User: A tyrosine on a loop stands out at this site on HypA, a hydrogenase maturation factor from Selenomonadaceae. What suits a minibinder here?

Target: MAIAEGILDIAQSHARTHEAQRIERIHLLLGELSGVETEALSLAFSSVIRGTIAENAALTWERVPLTGRCHDCGRERRIRPADYLCPDCGGGMEIIGGREMRVDYIEME

Starting binder: QKRRLLFEENFKKPGEGIGLSRNNLHAYIFYLFQEEVKSAKEIRKLARAAERQMKKYPPGRPFSPEEIEEILEEVKKELQ

The predicted pose of the binder on its target:
């Protein structure tokens, strides 16, 4: 799986830079807009880590909600599905969170 | 010794070659057009256009990347 391989490559690159012997955890930030199916990703990840310094690593993640800021009143709010207008003033919302698709940190030894 | 290394490195951009659920596609459309669609009236027009185009596809499964491309192109036409 290309996504799982990409995650492993990022983790190994950073681990190599810090001369680590093992990767114990790879932690992701996954925004609501990412479209990543975490159960399928976790399964694919378990396959690609075999024989690598991450072969016993845990894959974990934090989900980031879709959040917006109103252009008119400046309030920040969770954006409900299909509803991009500010509930307080009716102004348009700007997406400020929920687009994340990245490695947040790793744990290594 | 165990160490935690903090960094933020993207492994994929949203919407690139990944199927999207109805709600995620709706939000993706809004994200793509938010620099040019800001008023409440324009946002409602965008939402109606997105709904019309998405209804053309079978419910109950994610939109494929090809379907997403078709929907985006048609929504753009409706806004012009």
């Amino acid at each position: 799986m290309a996504i799982a391989e990409g995650i492993l490559d990022i983790a190994q690159s950073h681990a190599r830079t810090h001369e680590a012997q093992r990767i114990e955890r790879i932690h992701l930030l996954l925004g609501e807009l990412s479209g990543v199916e975490t159960e399928a990703l976790s399964l694919a990840f378990s396959s690609v880590i075999r024989g690598t310094i991450a072969e016993n690593a845990a894959l974990t993640w934090e989900r980031v909600p879709l959040t917006g800021r109103c252009h008119d009143c400046g309030r920040e709010r969770r954006i409900r599905p299909a509803d991009y207008l500010c509930p307080d003033c009716g102004g348009g919302m700007e997406i400020i969170g929920g687009r994340e698709m990245r490695v947040d940190y790793i744990e290594m030894e | 010794q165990k160490r935690r290394l903090l960094f933020e490195e993207n492994f994929k951009k949203p919407g690139e070659g990944i199927g999207l659920s109805r709600n995620n596609l709706h939000a993706y459309i809004f994200y793509l057009f938010q620099e040019e669609v800001k008023s409440a009236k324009e946002i409602r027009k965008l939402a109606r256009a997105a709904e019309r185009q998405m209804k053309k596809y079978p419910p109950g499964r994610p939109f494929s990347p090809e379907e997403i491309e078709e929907i985006l192109e048609e929504v753009k036409k409706e806004l012009q």

Model: All structures and binding changes here are computed from modelled interfaces, not measured. Each variant is compared with its parent, the best design so far. Substituted residues are the binder's, and the partners they touch are the target's.

User: Asn23 rests against Pro81, and Ile43 against Leu85. Would leucine in place of Asn23 plus phenylalanine in place of Ile43 give me a better binder?

Model: No, a worse one is predicted. The variant cannot be placed reliably on the target, so no contacts reveal which helical substitution is responsible.

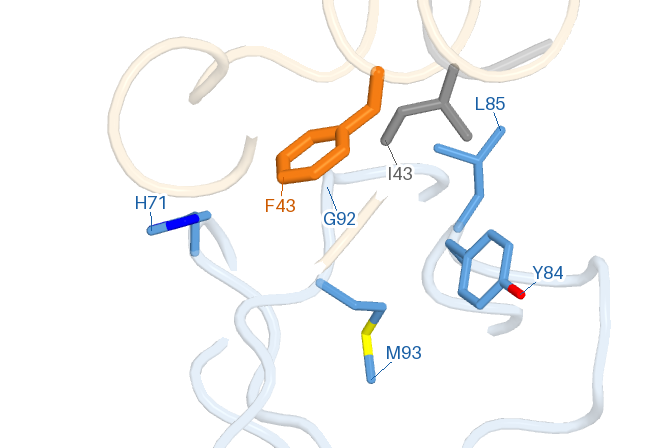
Phenylalanine (orange) in place of Ile43 (gray), with target Tyr84, Leu85 and Gly92 in blue. Only one of the repeated predictions is pictured each time, with dashes for its possible hydrogen bonds; some don't hold up in repeat predictions, and the text doesn't count them.

User: Lys12, in a loop, touches Met101. Is phenylalanine in place of Lys12 favourable?

Model: It looks neutral in the prediction, so the parent stays. The ring also reaches Gly6, Ile7 and Ile10, but binder Glu8 loses its salt bridge to Arg102, perhaps cancelling the gain.

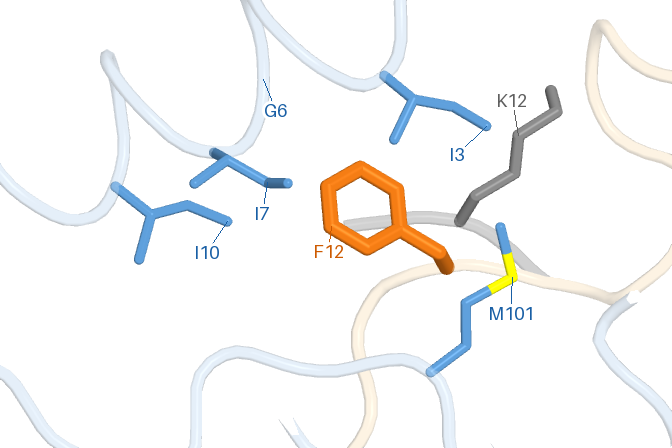
Phenylalanine in place of Lys12, with target Gly6, Ile7, Ile10 and Met101.

User: Ala27, in the first helix, touches Leu33, and its backbone hydrogen-bonds to Tyr84. How would you classify isoleucine in place of Ala27?

Model: Detrimental to predicted affinity. No dependable bound arrangement emerges; a branched side chain may be too bulky here.

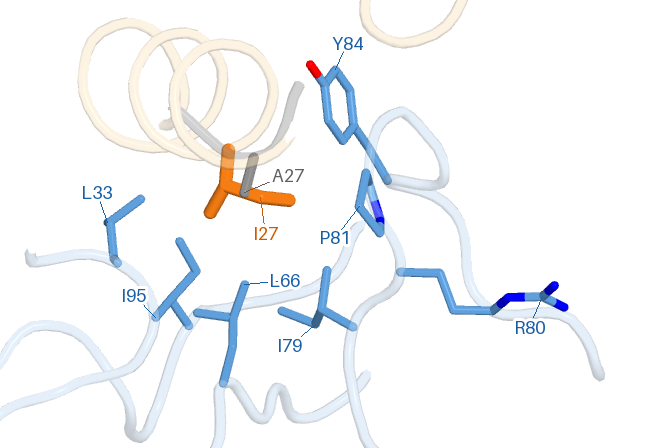
Isoleucine in place of Ala27, with target Leu33, Tyr84 and Ile95.

User: Further along that helix, Gln34 hydrogen-bonds to the Ile95 backbone. Does leucine in place of Gln34 enhance affinity?

Model: No, predicted affinity is diminished, and the binder's placement becomes uncertain. Leucine's side chain cannot make that bond, which may explain it.

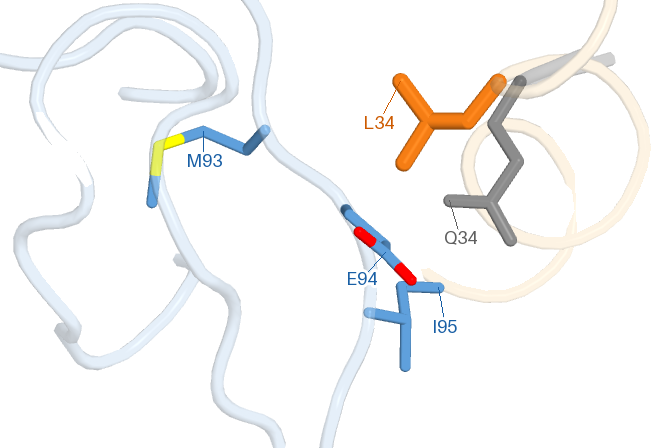
Leucine in place of Gln34, with target Met93, Glu94 and Ile95.

User: Phe30, on the same helix, lies against Tyr84, Met93 and Ile95. Would a variant with histidine in place of Phe30 outcompete the parent?

Model: Plausibly yes, by the prediction, and it becomes the parent. Histidine still meets Tyr84 and Ile95 and hydrogen-bonds to the Met93 backbone. A ring that also satisfies a polar group probably outweighs the backbone bond to Tyr84 that binder His26 loses.

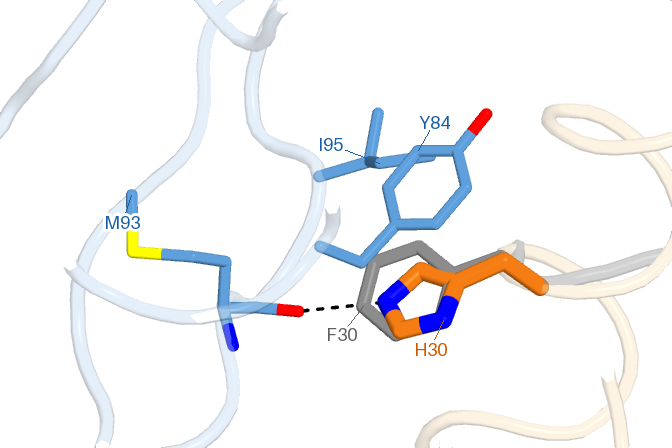
Histidine in place of Phe30, with target Tyr84, Met93 and Ile95.

User: Loop residue Pro14 has no consistent contact in this parent. Tighter or looser with phenylalanine in place of Pro14?

Model: Tighter, as modelled, and it is kept. The ring reaches Leu33, Arg99 and Met101, probably covering nonpolar surface that proline leaves exposed. Binder Asn24 also gains a hydrogen bond to the Leu33 backbone.

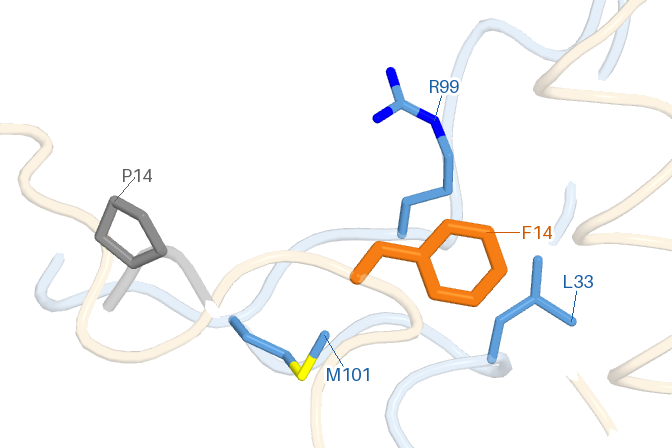
Phenylalanine in place of Pro14, the old binder overlaid on the new pose, with target Leu33, Arg99 and Met101.

User: Strand residue Leu5 touches His14, His18, Ile106 and Met108. Would isoleucine in place of Leu5 make a better binder?

Model: No, an equivalent one is expected, so leucine stays. Isoleucine gives up packing against His14 and Ile106 but retains the backbone bond to Ile106, which may matter more.

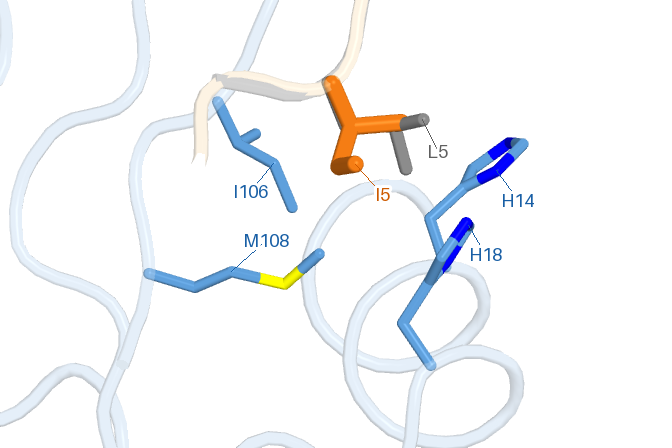
Isoleucine in place of Leu5, with target His14, His18, Ile106 and Met108.

User: Lys12 touches Met101, and His30 bonds to the Met93 backbone. Is asparagine in place of Lys12 with phenylalanine in place of His30 favourable or unfavourable?

Model: Strongly unfavourable, as computed. Asparagine still touches Met101, while phenylalanine packs without the hydrogen bond. That loss fits the earlier preference for histidine, though asparagine may share the blame.

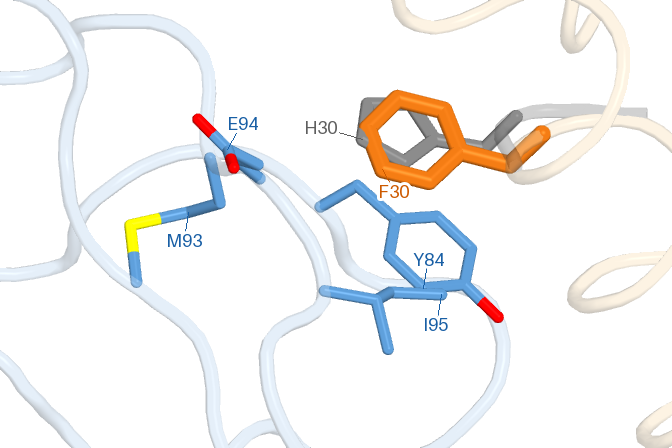
Phenylalanine in place of His30, with target Tyr84, Met93, Glu94 and Ile95.

User: Leu6 touches Tyr105, while Glu8 touches Arg102 and sits near Asp104. How would you class lysine in place of Leu6 with glutamine in place of Glu8?

Model: Enhancing, in the prediction, and both carry forward. Lysine keeps the Tyr105 contact and forms a salt bridge with Asp104, to which glutamine hydrogen-bonds. Trading repulsion for complementary partners probably helps, though neither substitution is tested alone.

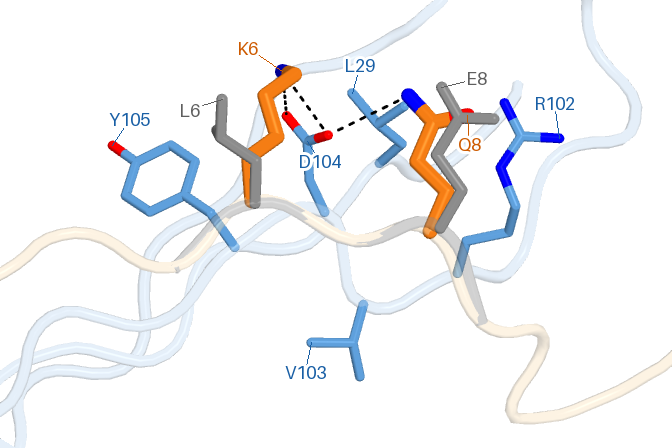
Lysine in place of Leu6 and glutamine in place of Glu8, with target Arg102, Asp104 and Tyr105.

User: Asn24, in the first helix, touches Leu33 and bonds to its backbone. Does glutamate in place of Asn24 raise affinity?

Model: No, computed affinity is greatly diminished. Glutamate only grazes Glu32, Leu33 and Gly35. In this parent, exchanging a hydrogen-bond donor for a negative charge near Glu32 may be costly.

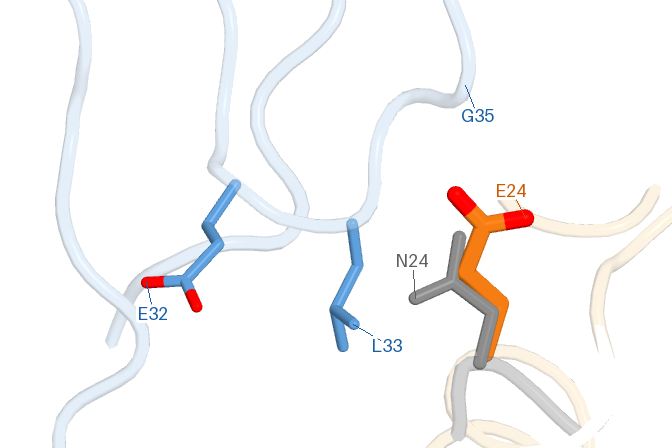
Glutamate in place of Asn24, with target Glu32, Leu33 and Gly35.

User: Ala27 still meets Leu33 and Tyr84. Would glycine in place of Ala27 outcompete the parent?

Model: The prediction suggests it would, and glycine is kept. It makes little contact itself, but binder Ile18 now reaches Ile3, Gly35 and Met101, while binder Asn24 loses its bond to Leu33. Removing the methyl group may let the binder settle differently, consistent with isoleucine's poor showing here.

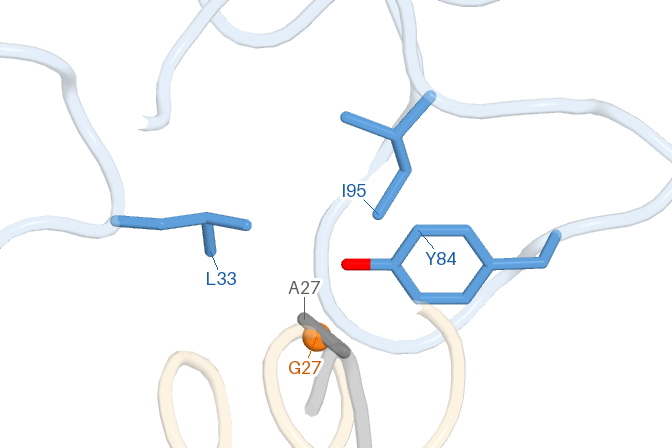
Glycine in place of Ala27, with target Leu33, Tyr84 and Ile95.

User: Glu9 touches Ile10 and hydrogen-bonds to His14 and the Val103 backbone; binder Phe14 meets Leu33 and Arg99. Tighter or looser with proline in place of Glu9 and tyrosine in place of Phe14?

Model: Neither, really, as modelled, so neither is kept. Tyrosine preserves the ring's contacts, and proline stays beside Ile10 and Val103. The His14 bond and binder Gln8's backbone bonds disappear, with no clear explanation for the lack of penalty.

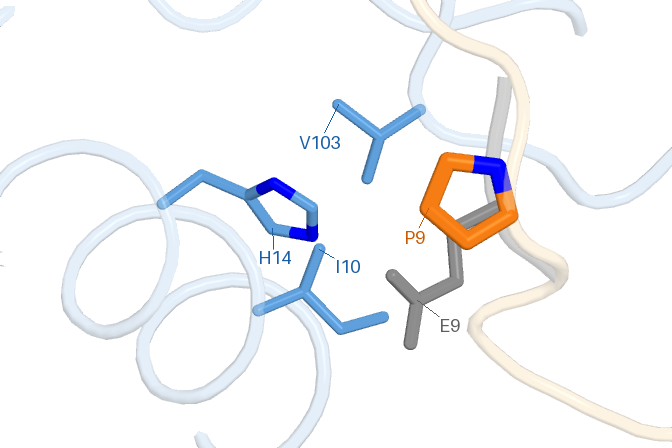
Proline in place of Glu9, with target Ile10, His14 and Val103.

User: Gln8 pairs with the Val103 and Asp104 backbone, and its side chain bonds to Asp104. Would ordering histidine in place of Gln8 get me a better binder?

Model: No, a predicted equivalent, so glutamine stays. Histidine loses the backbone pairing but still hydrogen-bonds to Asp104, which may suffice.

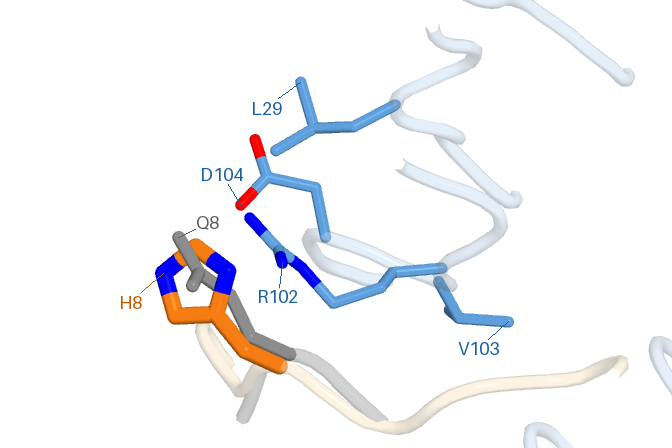
Histidine in place of Gln8, with target Arg102, Val103 and Asp104.

User: Lys2, near the binder's tip, forms a salt bridge with Glu107. Is phenylalanine in place of Lys2 favourable or unfavourable?

Model: Neither; the computed effect is neutral, and lysine remains. The ring instead lies against the target's Glu24 and Glu109, suggesting that this peripheral salt bridge contributes little.

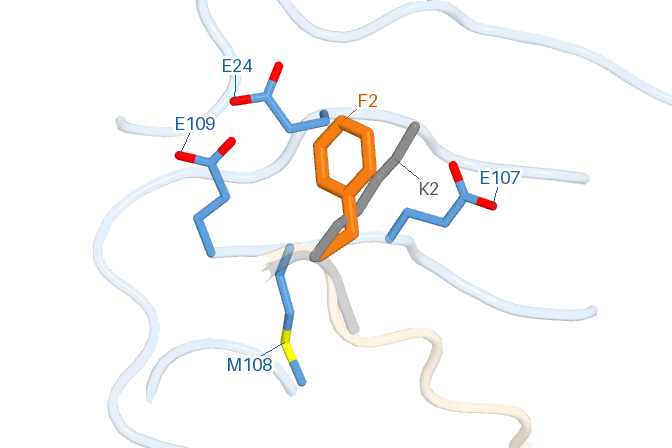
Phenylalanine in place of Lys2, with target Glu24, Glu107 and Glu109.

User: Lys12 now touches Ile3 and Met101, and helical His26 touches Ala82. What is the effect of proline in place of Lys12 with isoleucine in place of His26?

Model: Detrimental to modelled affinity. Isoleucine keeps the Ala82 contact, but proline leaves Ile3 and scarcely reaches Met101. Its rigid ring may distort the loop, although the two effects cannot be separated.

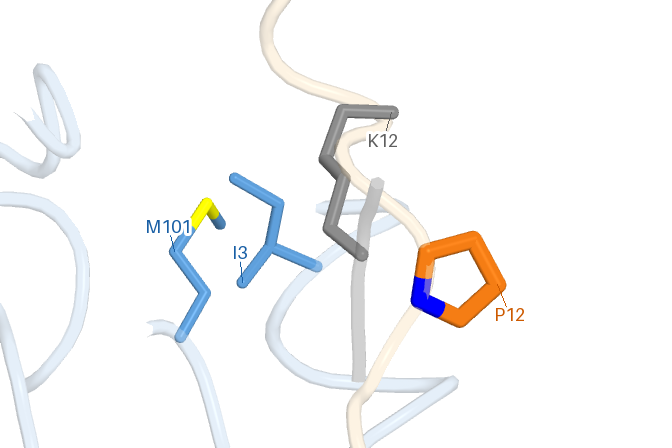
Proline in place of Lys12, with target Ile3 and Met101.

User: Loop residue Phe7 contacts Ile10, His14, Val103, Tyr105 and Ile106, and Asn24 now just rests on Leu33. Does serine in place of Phe7 with glutamate in place of Asn24 enhance affinity?

Model: Yes, predicted affinity is enhanced, and both are kept. Serine retains only the Val103 contact and a backbone bond to Asp104, glutamate touches Leu33, and binder Ile18 gains Val36. These contacts do not readily explain the improvement, and neither substitution can take sole credit. Glutamate may be tolerated now because this parent, carrying Gly27, already lacks asparagine's hydrogen bond.

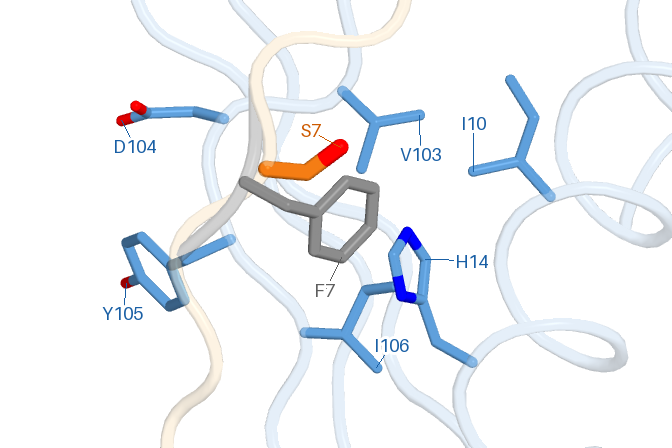
Serine in place of Phe7, with target Ile10, His14, Val103 and Asp104.

User: Which design is best overall?

Model: That variant, predicted to bind far better than the start: QKRRLKSQENFKKFGEGIGLSRNELHGYIHYLFQEEVKSAKEIRKLARAAERQMKKYPPGRPFSPEEIEEILEEVKKELQ

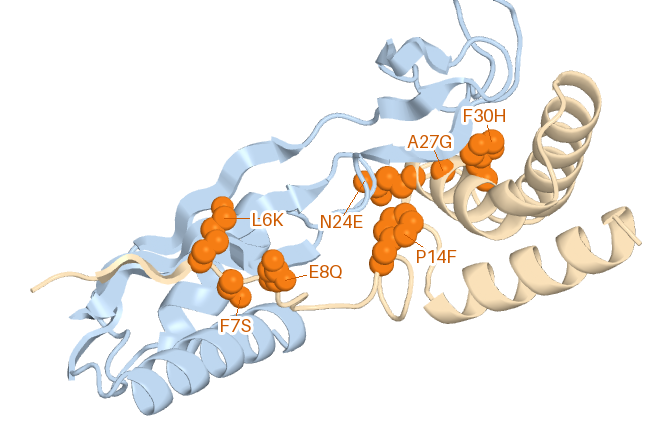
The final complex, with the target pale blue, the binder pale orange and the substituted side chains as orange spheres.

User: What does this target want from a binder?

Model: The predictions favour an extended segment pairing with the target's backbone from Met101 to Met108. Along it, binder Phe11, never varied, sits among Ile3, Ile7, Leu28 and Leu30. They favour positive or neutral polar side chains at binder positions 6 and 8, facing Asp104, and an aromatic ring at 14, against Leu33 and Arg99. On the binder's first helix, they prefer glycine at 27, with histidine at 30 and glutamine at 34 bonding to the target's backbone.

They disfavour bulk at 27, purely nonpolar side chains at 30 and 34, and possibly proline at 12. Glutamate at 24 depends on context: it fares badly as a lone substitution alongside Ala27, yet belongs to the best predicted design alongside Gly27 and Ser7.